The target is an HTH luxR-type domain-containing protein from Enterobacterales, possibly just one domain of it: MLRVALVETSYVDAMGIYSCLKGIKVKCQLFDLCSQFISEQRLKPFDALIIEIVPFEYGLSGALDTLQLLKVSFPNLPVIVLTRSEDPYVLSRVMSYKTYTLLSKQEPLSVLREAIMHHLFSGAVVRSDAIRRFLEKSMGQDSVQITRSEERVMSCLQQGQSIGEIARRLKVSEKTISGHKRSAMRKLGLTNHANFCRYLVSHKAVLVGERT

The starting nanobody (VHH), numbered sequentially along the chain: EVQLVESGGGVVQPGGSLRLSCAASGFTFSEYAMYWYRQAAGIERELIAAVSRGGTTFYVDSVKGRFTISRDNSENTMYLQMNSLRAEDTGLYYCARLSARPGEEVLITDEDFSWGQGTLVTVSS

The two are predicted to dock like this:
């Protein structure tokens, strides 16, 4: 019998997921916090994890840090991200973990059950059709893209320049630079300084215009 | 190169039994989950049963308790024991393997599977 962990803070959603899983011969255990799951995973490994990444107490960056921690700590653990998010930035960041299945909670339960079963039984990385549609919708809307001004500011910050230095270099006010930083952080879902710094390191090539 | 050959279909009365077989070749059978789908006239193929690499089974509600899926890795063969057959069980039964390797991304469609030719099961009085 497969042991499946569920990290989910909404009890309504958890009950829906239990109903979805009843057609699969699994034992499911609910966790409110991913840290509780990690502790139990180290003692008695689960066969898979189903996790929601929004809403998180520390915002999207905290959720993405959690997914990275899971990848490093349990690289062979099948992970299914089952989310209400339609945000193309969120979805594209999850998809960068090429071994994670990504499903939308907007799919019918029969679709979700089949997709979860294929991941659990075959190890295939499954993407629901709603996820594909949300990502395609963004290609014409720039919903994950920051402006050129915002990108320039983020690139300068990545190089270690202060707000004052950037303001002098670009011949604009510090208020304007701070505004661009704040707008970029909001668009990228970066809610605190630690997550901002992690973003700058992980996106260095993109932000500075490097091509490889 | 992947080949899946179903057998064991036929005509049976309601309440009867059939045992379907799926002989597999062209891949390492023990490394793949295996699936039974069925297609009644005028509808899309539907998943009815699956068996994981480790022998974990799945059944849709309409066949649970009546059908038993199994695999024999030494014979590269999957089976479907069908008991207490009903008229609604009539259709083409397909053996399937998901074409994606473990970790490969798929959008689950018919094109993501390797299919057999199908074996016909007719339940009629």
């Amino acid at each position: 019998m497969l042991r499946v962990a569920l990290v989910e803070t909404s009890y309504v959603d958890a009950m829906g997921i239990y109903s979805c899983l009843k057609g699969i011969k699994v034992k499911c255990q609910l966790f409110d916090l991913c840290s509780q799951f990690i502790s139990e995973q180290r003692l008695k490994p689960f066969d898979a994890l189903i996790i929601e990444i929004v809403p998180f107490e520390y915002g999207l960056s905290g959720a993405l840090d959690t997914l990275q921690l899971l990848k490093v700590s349990f690289p062979n653990l099948p992970v299914i991200v089952l989310t209400r998010s339609e945000d193309p930035y969120v979805l594209s960041r999850v998809m960068s973990y090429k071994t994670y299945t990504l499903l939308s909670k907007q799919e019918p339960l029969s679709v979700l059950r089949e997709a979860i079963m294929h991941h659990l039984f075959s190890g295939a990385v499954v993407r629901s059709d709603a996820i594909r549609r949300f990502l395609e919708k963004s290609m014409g809307q720039d919903s994950v893209q920051i402006t050129r001004s915002e990108e320039r500011v983020m690139s300068c910050l990545q190089q270690g320049q202060s707000i004052g230095e950037i303001a002098r270099r670009l011949k604009v006010s510090e208020k304007t630079i701070s505004g661009h930083k704040r707008s970029a952080m909001r668009k990228l879902g970066l809610t605190n300084h630690a997550n901002f710094c992690r973003y700058l390191v992980s996106h260095k090539a993109v932000l500075v215009g490097e091509r490889t | 190169e992947v080949q899946l050959v179903e057998s064991g279909g036929g005509v049976v009365q309601p309440g009867g039994s059939l045992r379907l077989s799926c002989a597999a070749s062209g891949f390492t059978f023990s490394e793949y989950a295996m699936y039974w789908y069925r297609q009644a006239a005028g509808i899309e193929r539907e998943l009815i049963a699956a068996v994981s690499r480790g022998g974990t089974t799945f059944y849709v509600d309409s066949v649970k308790g009546r059908f038993t899926i199994s695999r024999d890795n030494s014979e590269n063969t999957m089976y479907l024991q069908m008991n207490s057959l009903r008229a609604e069980d009539t259709g083409l039964y397909y053996c399937a393997r998901l074409s994606a390797r473990p970790g490969e991304e798929v959008l689950i469609t018919d094109e993501d599977f390797s299919w057999g030719q199908g074996t016909l099961v007719t339940v009629s009085s």

All structures and binding outcomes here are computer predictions, not measurements.

Round 1 tries Arg53→Thr/Phe58→Ile in the nanobody's CDR2 with Glu105→Phe/Val106→Asn in CDR3, and predicted binding is weaker. Neither the start nor this variant can be placed reliably on the target, so contacts can't explain the difference. The start remains the working design.

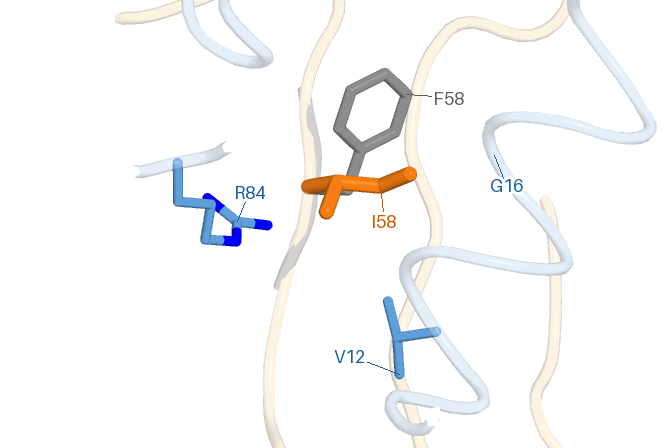
Phe58→Ile near target Val12, Gly16 and Arg84, with the old binder laid onto the new pose (old side chain gray, new one orange, target residues blue). Each close-up shows one of several predicted models, with close polar atoms joined by dashes; the text follows the consensus of the predictions, so the two can differ.

Round 2, Phe58→Leu/Leu107→Phe, is also predicted to bind more weakly than the start. It removes an aromatic ring from CDR2 and adds one to CDR3, but there is again no trustworthy complex to interpret. Both swaps are dropped.

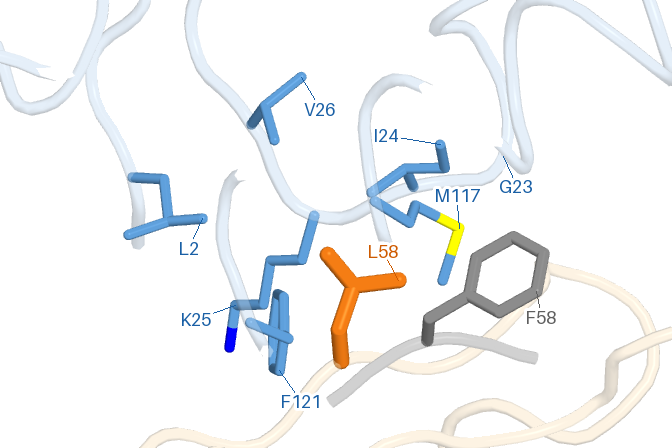
Phe58→Leu among target Gly23, Ile24, Met117 and Phe121.

With Thr56→Met/Ile108→Leu in round 3, predicted binding is much stronger, and a well-defined complex emerges. In CDR2, Met56 rests against target Leu2, Ile24 and Phe121, a hydrophobic patch that plausibly suits a long, flexible side chain better than a short, polar threonine. In CDR3, Leu108 sits on the target's helical Ala115 and His118 and its loop residue Val126. The old residues have no reliable contacts to compare, and either swap could be responsible. This becomes the working design.

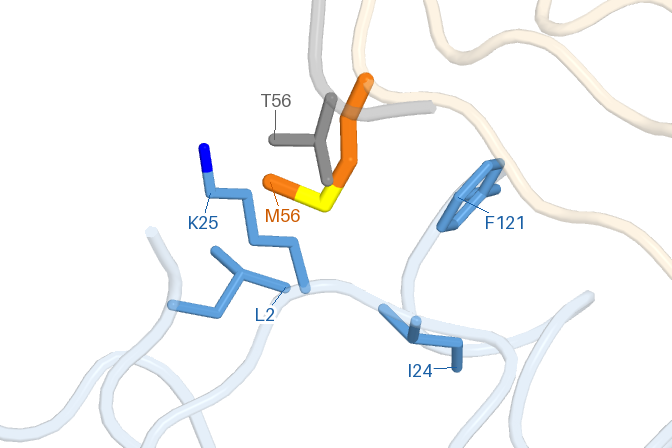
Thr56→Met beside target Leu2, Ile24, Lys25 and Phe121.

Round 4 brings Ser52→Met/Met56→Leu/Phe58→Met/Leu108→Val, and the variant is predicted to bind far more weakly, with no dependable placement. All four positions touch the target in the working design. Besides the two just described, Ser52 leans on target Phe121, and Phe58 spans target Gly23, Ile24, Arg113, Met117 and Phe121. Reshaping so much packing at once probably spoils the fit, though no single swap can be blamed.

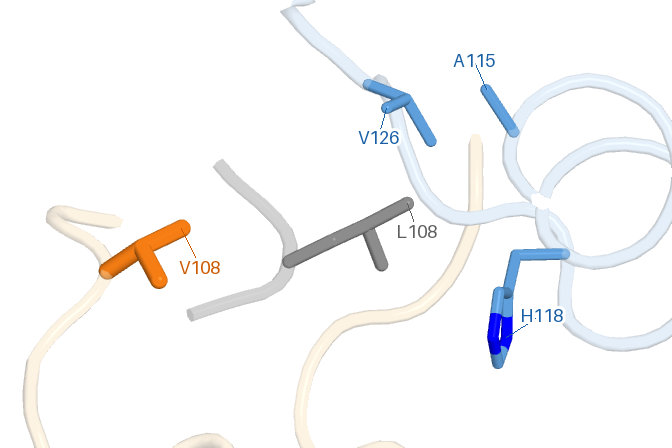
Leu108→Val by target Ala115, His118 and Val126, with the variant laid onto the working design's pose.

Round 5 is Tyr59→Arg/Glu104→Arg/Leu108→Ile/Phe113→Tyr, which gives weaker predicted binding. Tyr113 in CDR3 keeps phenylalanine's packing on target His118 and adds a hydrogen bond to it, but the binder's framework Tyr37 loses its own bond to that histidine. Ile108 no longer reaches target Ala115, and Arg104 only brushes target Val125, where Glu104 makes a backbone hydrogen bond. Position 59 grazes target Gly23 either way. The losses seem to outweigh the new bond, and nothing is kept.

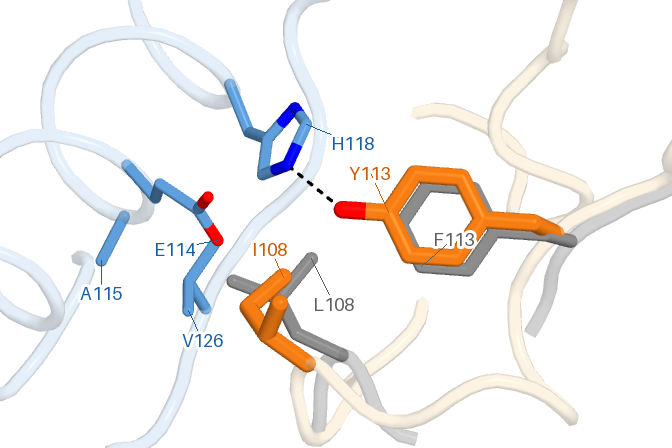
Leu108→Ile/Phe113→Tyr with target Glu114, Ala115, His118 and Val126.

Val51→Ile/Met56→Asn, in round 6, leaves predicted binding about the same. Position 51 in CDR2 hardly meets target Phe121 with either residue. Asn56 gives up methionine's contact with target Ile24 but still lies against Leu2 and Phe121, suggesting that this position need not be strictly hydrophobic. The working design keeps Val51 and Met56.

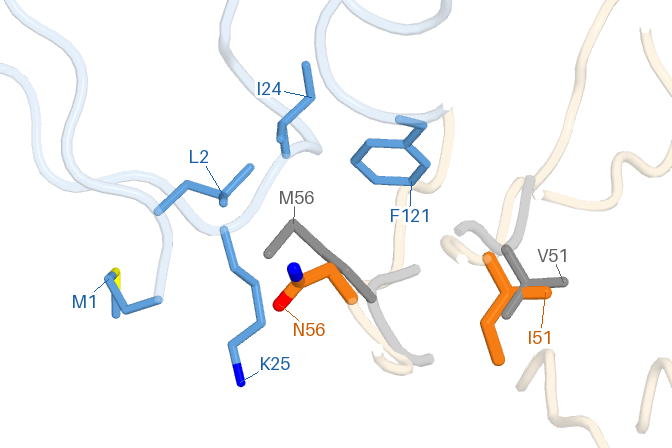
Val51→Ile/Met56→Asn near target Leu2, Ile24 and Phe121.

In round 7, Pro102→Tyr/Glu104→Asn is predicted to bind more weakly. Pro102 in CDR3 lightly touches target Ser122 and Gly123, whereas tyrosine finds no lasting contact. The backbone hydrogen bond from position 104 to target Val125 also fades to a glancing touch. Since that bond doesn't involve the side chain, one or both swaps probably shift the loop. The pair is set aside.

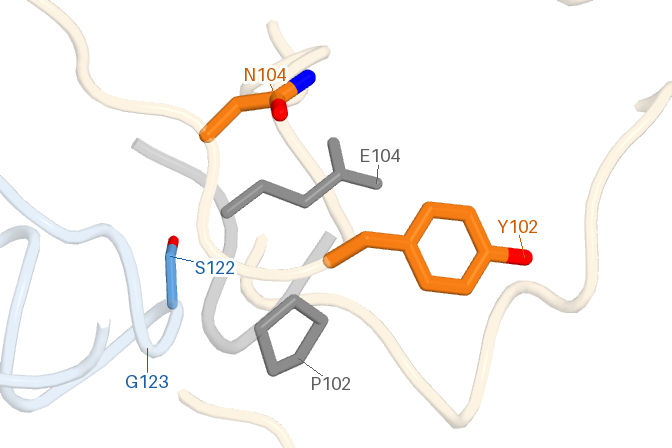
Pro102→Tyr/Glu104→Asn alongside target Ser122 and Gly123.

Round 8 combines Met56→Asn/Phe58→Ile. Predicted binding is much weaker, and the complex becomes uncertain. Asn56 is tolerated in round 6, albeit with a different partner swap, so suspicion falls mainly on Ile58. The flat ring of Phe58 bridges the target's Gly23–Ile24 loop and the helical face bearing Arg113, Met117 and Phe121. A smaller, beta-branched isoleucine likely can't cover the same surface.

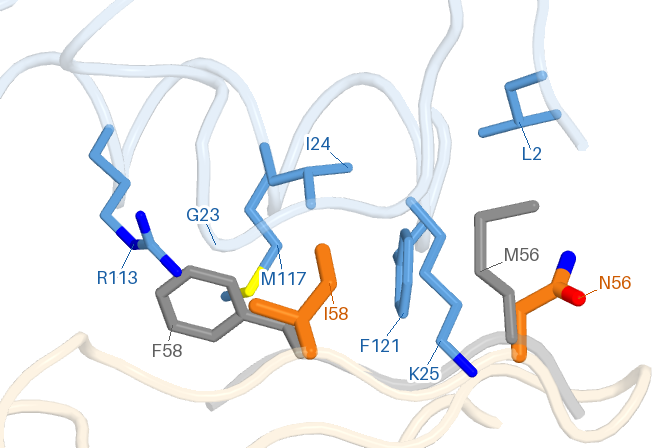
Met56→Asn/Phe58→Ile among target Leu2, Ile24, Arg113, Met117 and Phe121.

Round 9, Tyr35→Ser/Gly103→Phe, is predicted to bind much more weakly and has no convincing docked arrangement. In the working design, Tyr35 of CDR1 lies against target Met117 and His118 and hydrogen-bonds to the histidine, while Gly103 pairs its backbone with target Gly123. Serine would shorten the reach at 35, and phenylalanine could crowd or stiffen the loop at 103. This round can't separate those effects.

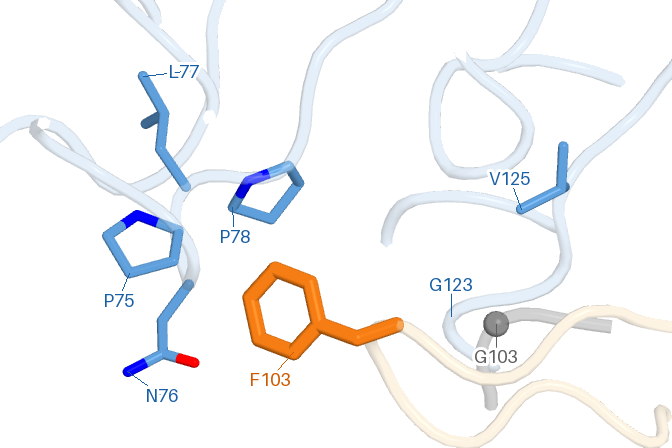
Gly103→Phe near target Pro75, Pro78, Gly123 and Val125, with the variant superimposed on the working design's pose.

For round 10 the swaps are Tyr35→Asn/Thr57→Trp, and the variant is predicted to bind more tightly. In CDR2, Thr57 only skims target Gly23, Ile24 and Phe121, whereas Trp57 settles against target Lys25, whose long aliphatic stem can suit an indole ring. Asn35 loses tyrosine's hydrogen bond and scarcely reaches target Met117 and His118. Tyr35 therefore looks dispensable, at least alongside Trp57, which makes Phe103 the likelier problem in round 9. Both swaps enter the working design.

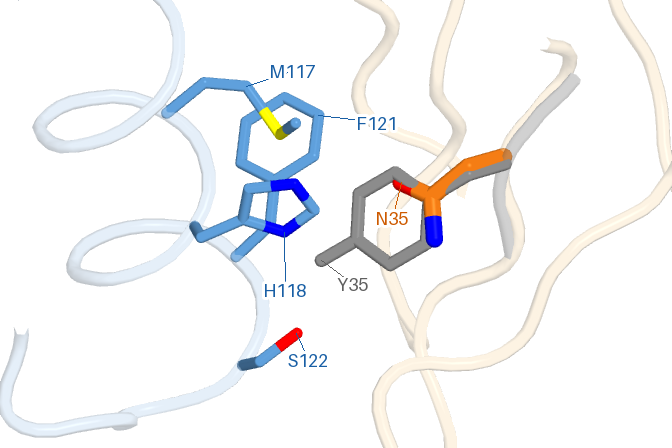
Tyr35→Asn facing target Met117, His118, Phe121 and Ser122.

Round 11 tests Tyr59→Gly/Gly103→Arg/Glu105→Met/Leu108→Thr, and predicted binding is far weaker. In the current working design, Tyr59 and Gly103 form backbone hydrogen bonds with target Gly23 and Gly123, respectively. Glu105 makes a salt bridge with target Arg127, and Leu108 nestles among target Glu114, Ala115, His118 and Val126. The variant's position is too uncertain to read, but methionine can't form that salt bridge, threonine offers less hydrophobic surface, and adding or removing glycine may disturb the backbone pairing.

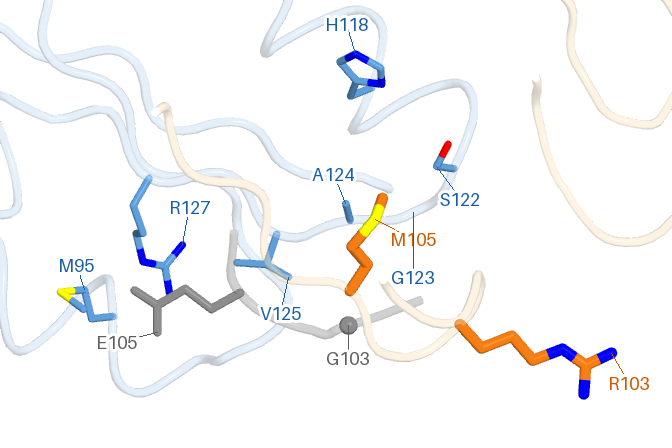
Gly103→Arg/Glu105→Met near target Met95, Gly123, Val125 and Arg127, with the variant laid onto the working design's pose.

With Glu104→Ala/Leu108→Tyr in round 12, the nanobody is predicted to bind far more weakly and again can't be placed with confidence. Alanine could in principle keep Glu104's backbone bond to target Val125. Tyrosine, however, may be too bulky for leucine's spot between target Ala115, His118 and Val126, although the pairing leaves that unproven. The working design stands.

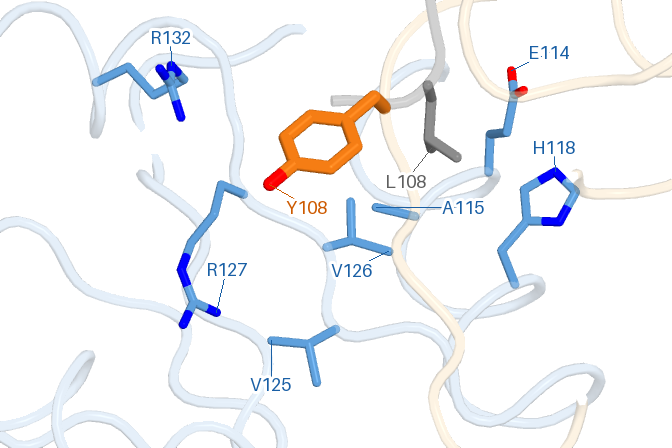
Leu108→Tyr by target Glu114, Ala115, His118 and Val126, with the variant overlaid on the working design's pose.

Round 13 makes Ser52→Asn/Trp57→Thr/Glu104→Asn/Leu107→Trp, and predicted binding is stronger. Where Leu107 contacts target Arg127, Trp107 reaches Arg132 as well. Indole rings pair well with arginine, so this is a plausible source of the gain, though it isn't tested alone. Asn52 preserves serine's packing against target Phe121. Asn104 keeps the backbone bond to target Val125, hinting that Tyr102 is behind its loss in round 7. Thr57 makes only faint contacts, so Trp57's packing on target Lys25 appears optional. All four swaps are carried forward.

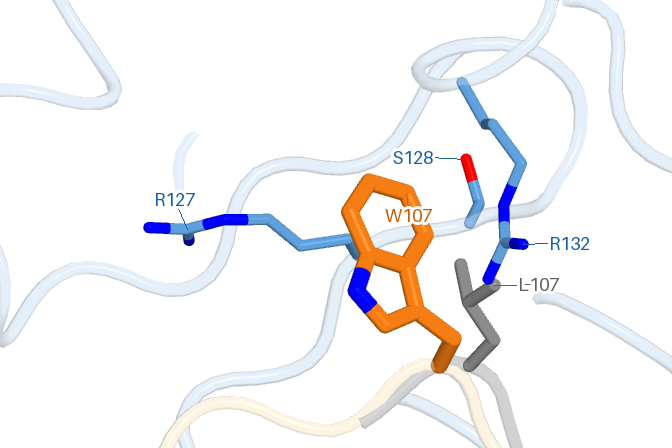
Leu107→Trp next to target Arg127, Ser128 and Arg132.

Asn52→Leu/Phe58→Tyr, in round 14, gives much weaker predicted binding and no reliable complex. Both Asn52 and Phe58 press on target Phe121 in the working design. Leucine may fit poorly where serine and asparagine are accepted, and tyrosine could push a hydroxyl into the largely nonpolar site around target Ile24 and Met117. Either could account for the drop, and neither is kept.

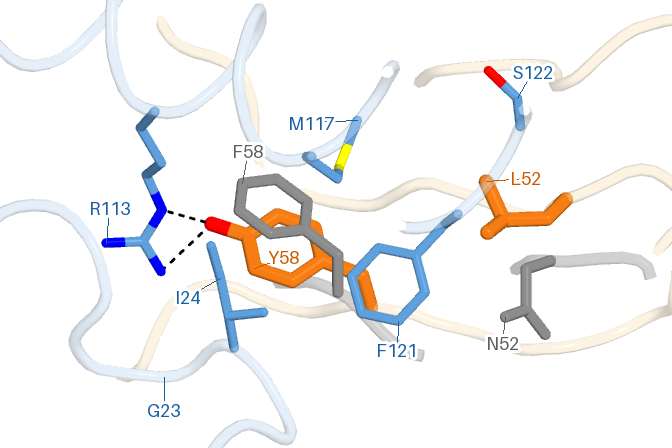
Asn52→Leu/Phe58→Tyr with target Ile24, Arg113, Met117 and Phe121.

Round 15, Trp107→Phe/Phe113→Leu, is predicted to bind much more weakly, and its placement is unresolved. Both swaps shrink an aromatic residue in CDR3. Phenylalanine presumably covers target Arg127 and Arg132 less well than tryptophan does, while leucine removes the ring that lies against target His118. Their separate contributions are unknown.

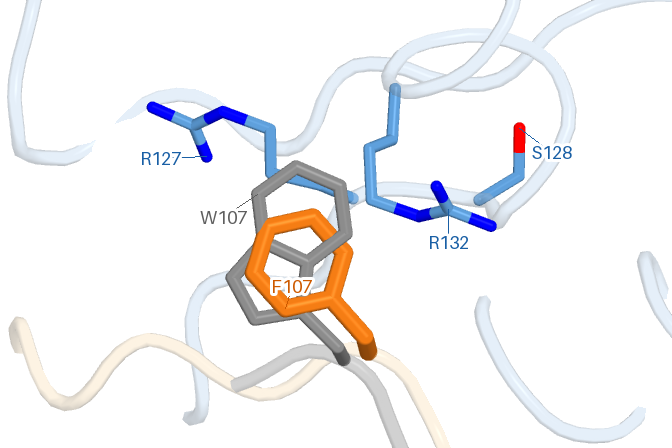
Trp107→Phe beside target Arg127, Ser128 and Arg132.

The best design overall comes from round 13 and is predicted to bind far more tightly than the start. It carries Tyr35→Asn/Ser52→Asn/Thr56→Met/Glu104→Asn/Leu107→Trp/Ile108→Leu.

Its sequence is: EVQLVESGGGVVQPGGSLRLSCAASGFTFSEYAMNWYRQAAGIERELIAAVNRGGMTFYVDSVKGRFTISRDNSENTMYLQMNSLRAEDTGLYYCARLSARPGNEVWLTDEDFSWGQGTLVTVSS

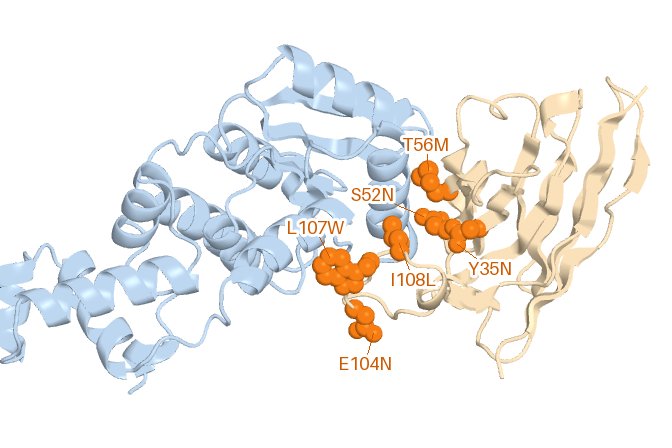
The whole final complex, with the target pale blue, the binder pale orange and side chains that differ from the start as orange spheres.

Against this target, the predictions favor a binder that covers the hydrophobic surface around target Ile24, Met117 and Phe121. That means phenylalanine at binder position 58, methionine at 56 (asparagine appears tolerable) and a compact polar residue at 52, supported by Ala33, Leu47 and Ala50. Around that patch, binder Tyr37 hydrogen-bonds to target Glu114 and His118, while Tyr59 and Lys64 bond to the target backbone at Gly23 and Lys22.

In CDR3, they favor backbone pairing of Gly103, Asn104 and Val106 with the target's Gly123–Arg127 loop. The preferred side chains are glutamate at 105 for target Arg127, tryptophan at 107 across target Arg127 and Arg132, leucine at 108 between the target's helix and loop, and phenylalanine at 113 against target His118.

The predictions argue against replacing the binder's Phe58 or Leu108 even with similar residues, adding bulk at 102 or 103, putting a larger hydrophobic residue at 52, or shrinking the aromatics at 107 and 113. Because every round changes several residues, these warnings are firmest at 58 and 108, where the pattern recurs across different combinations.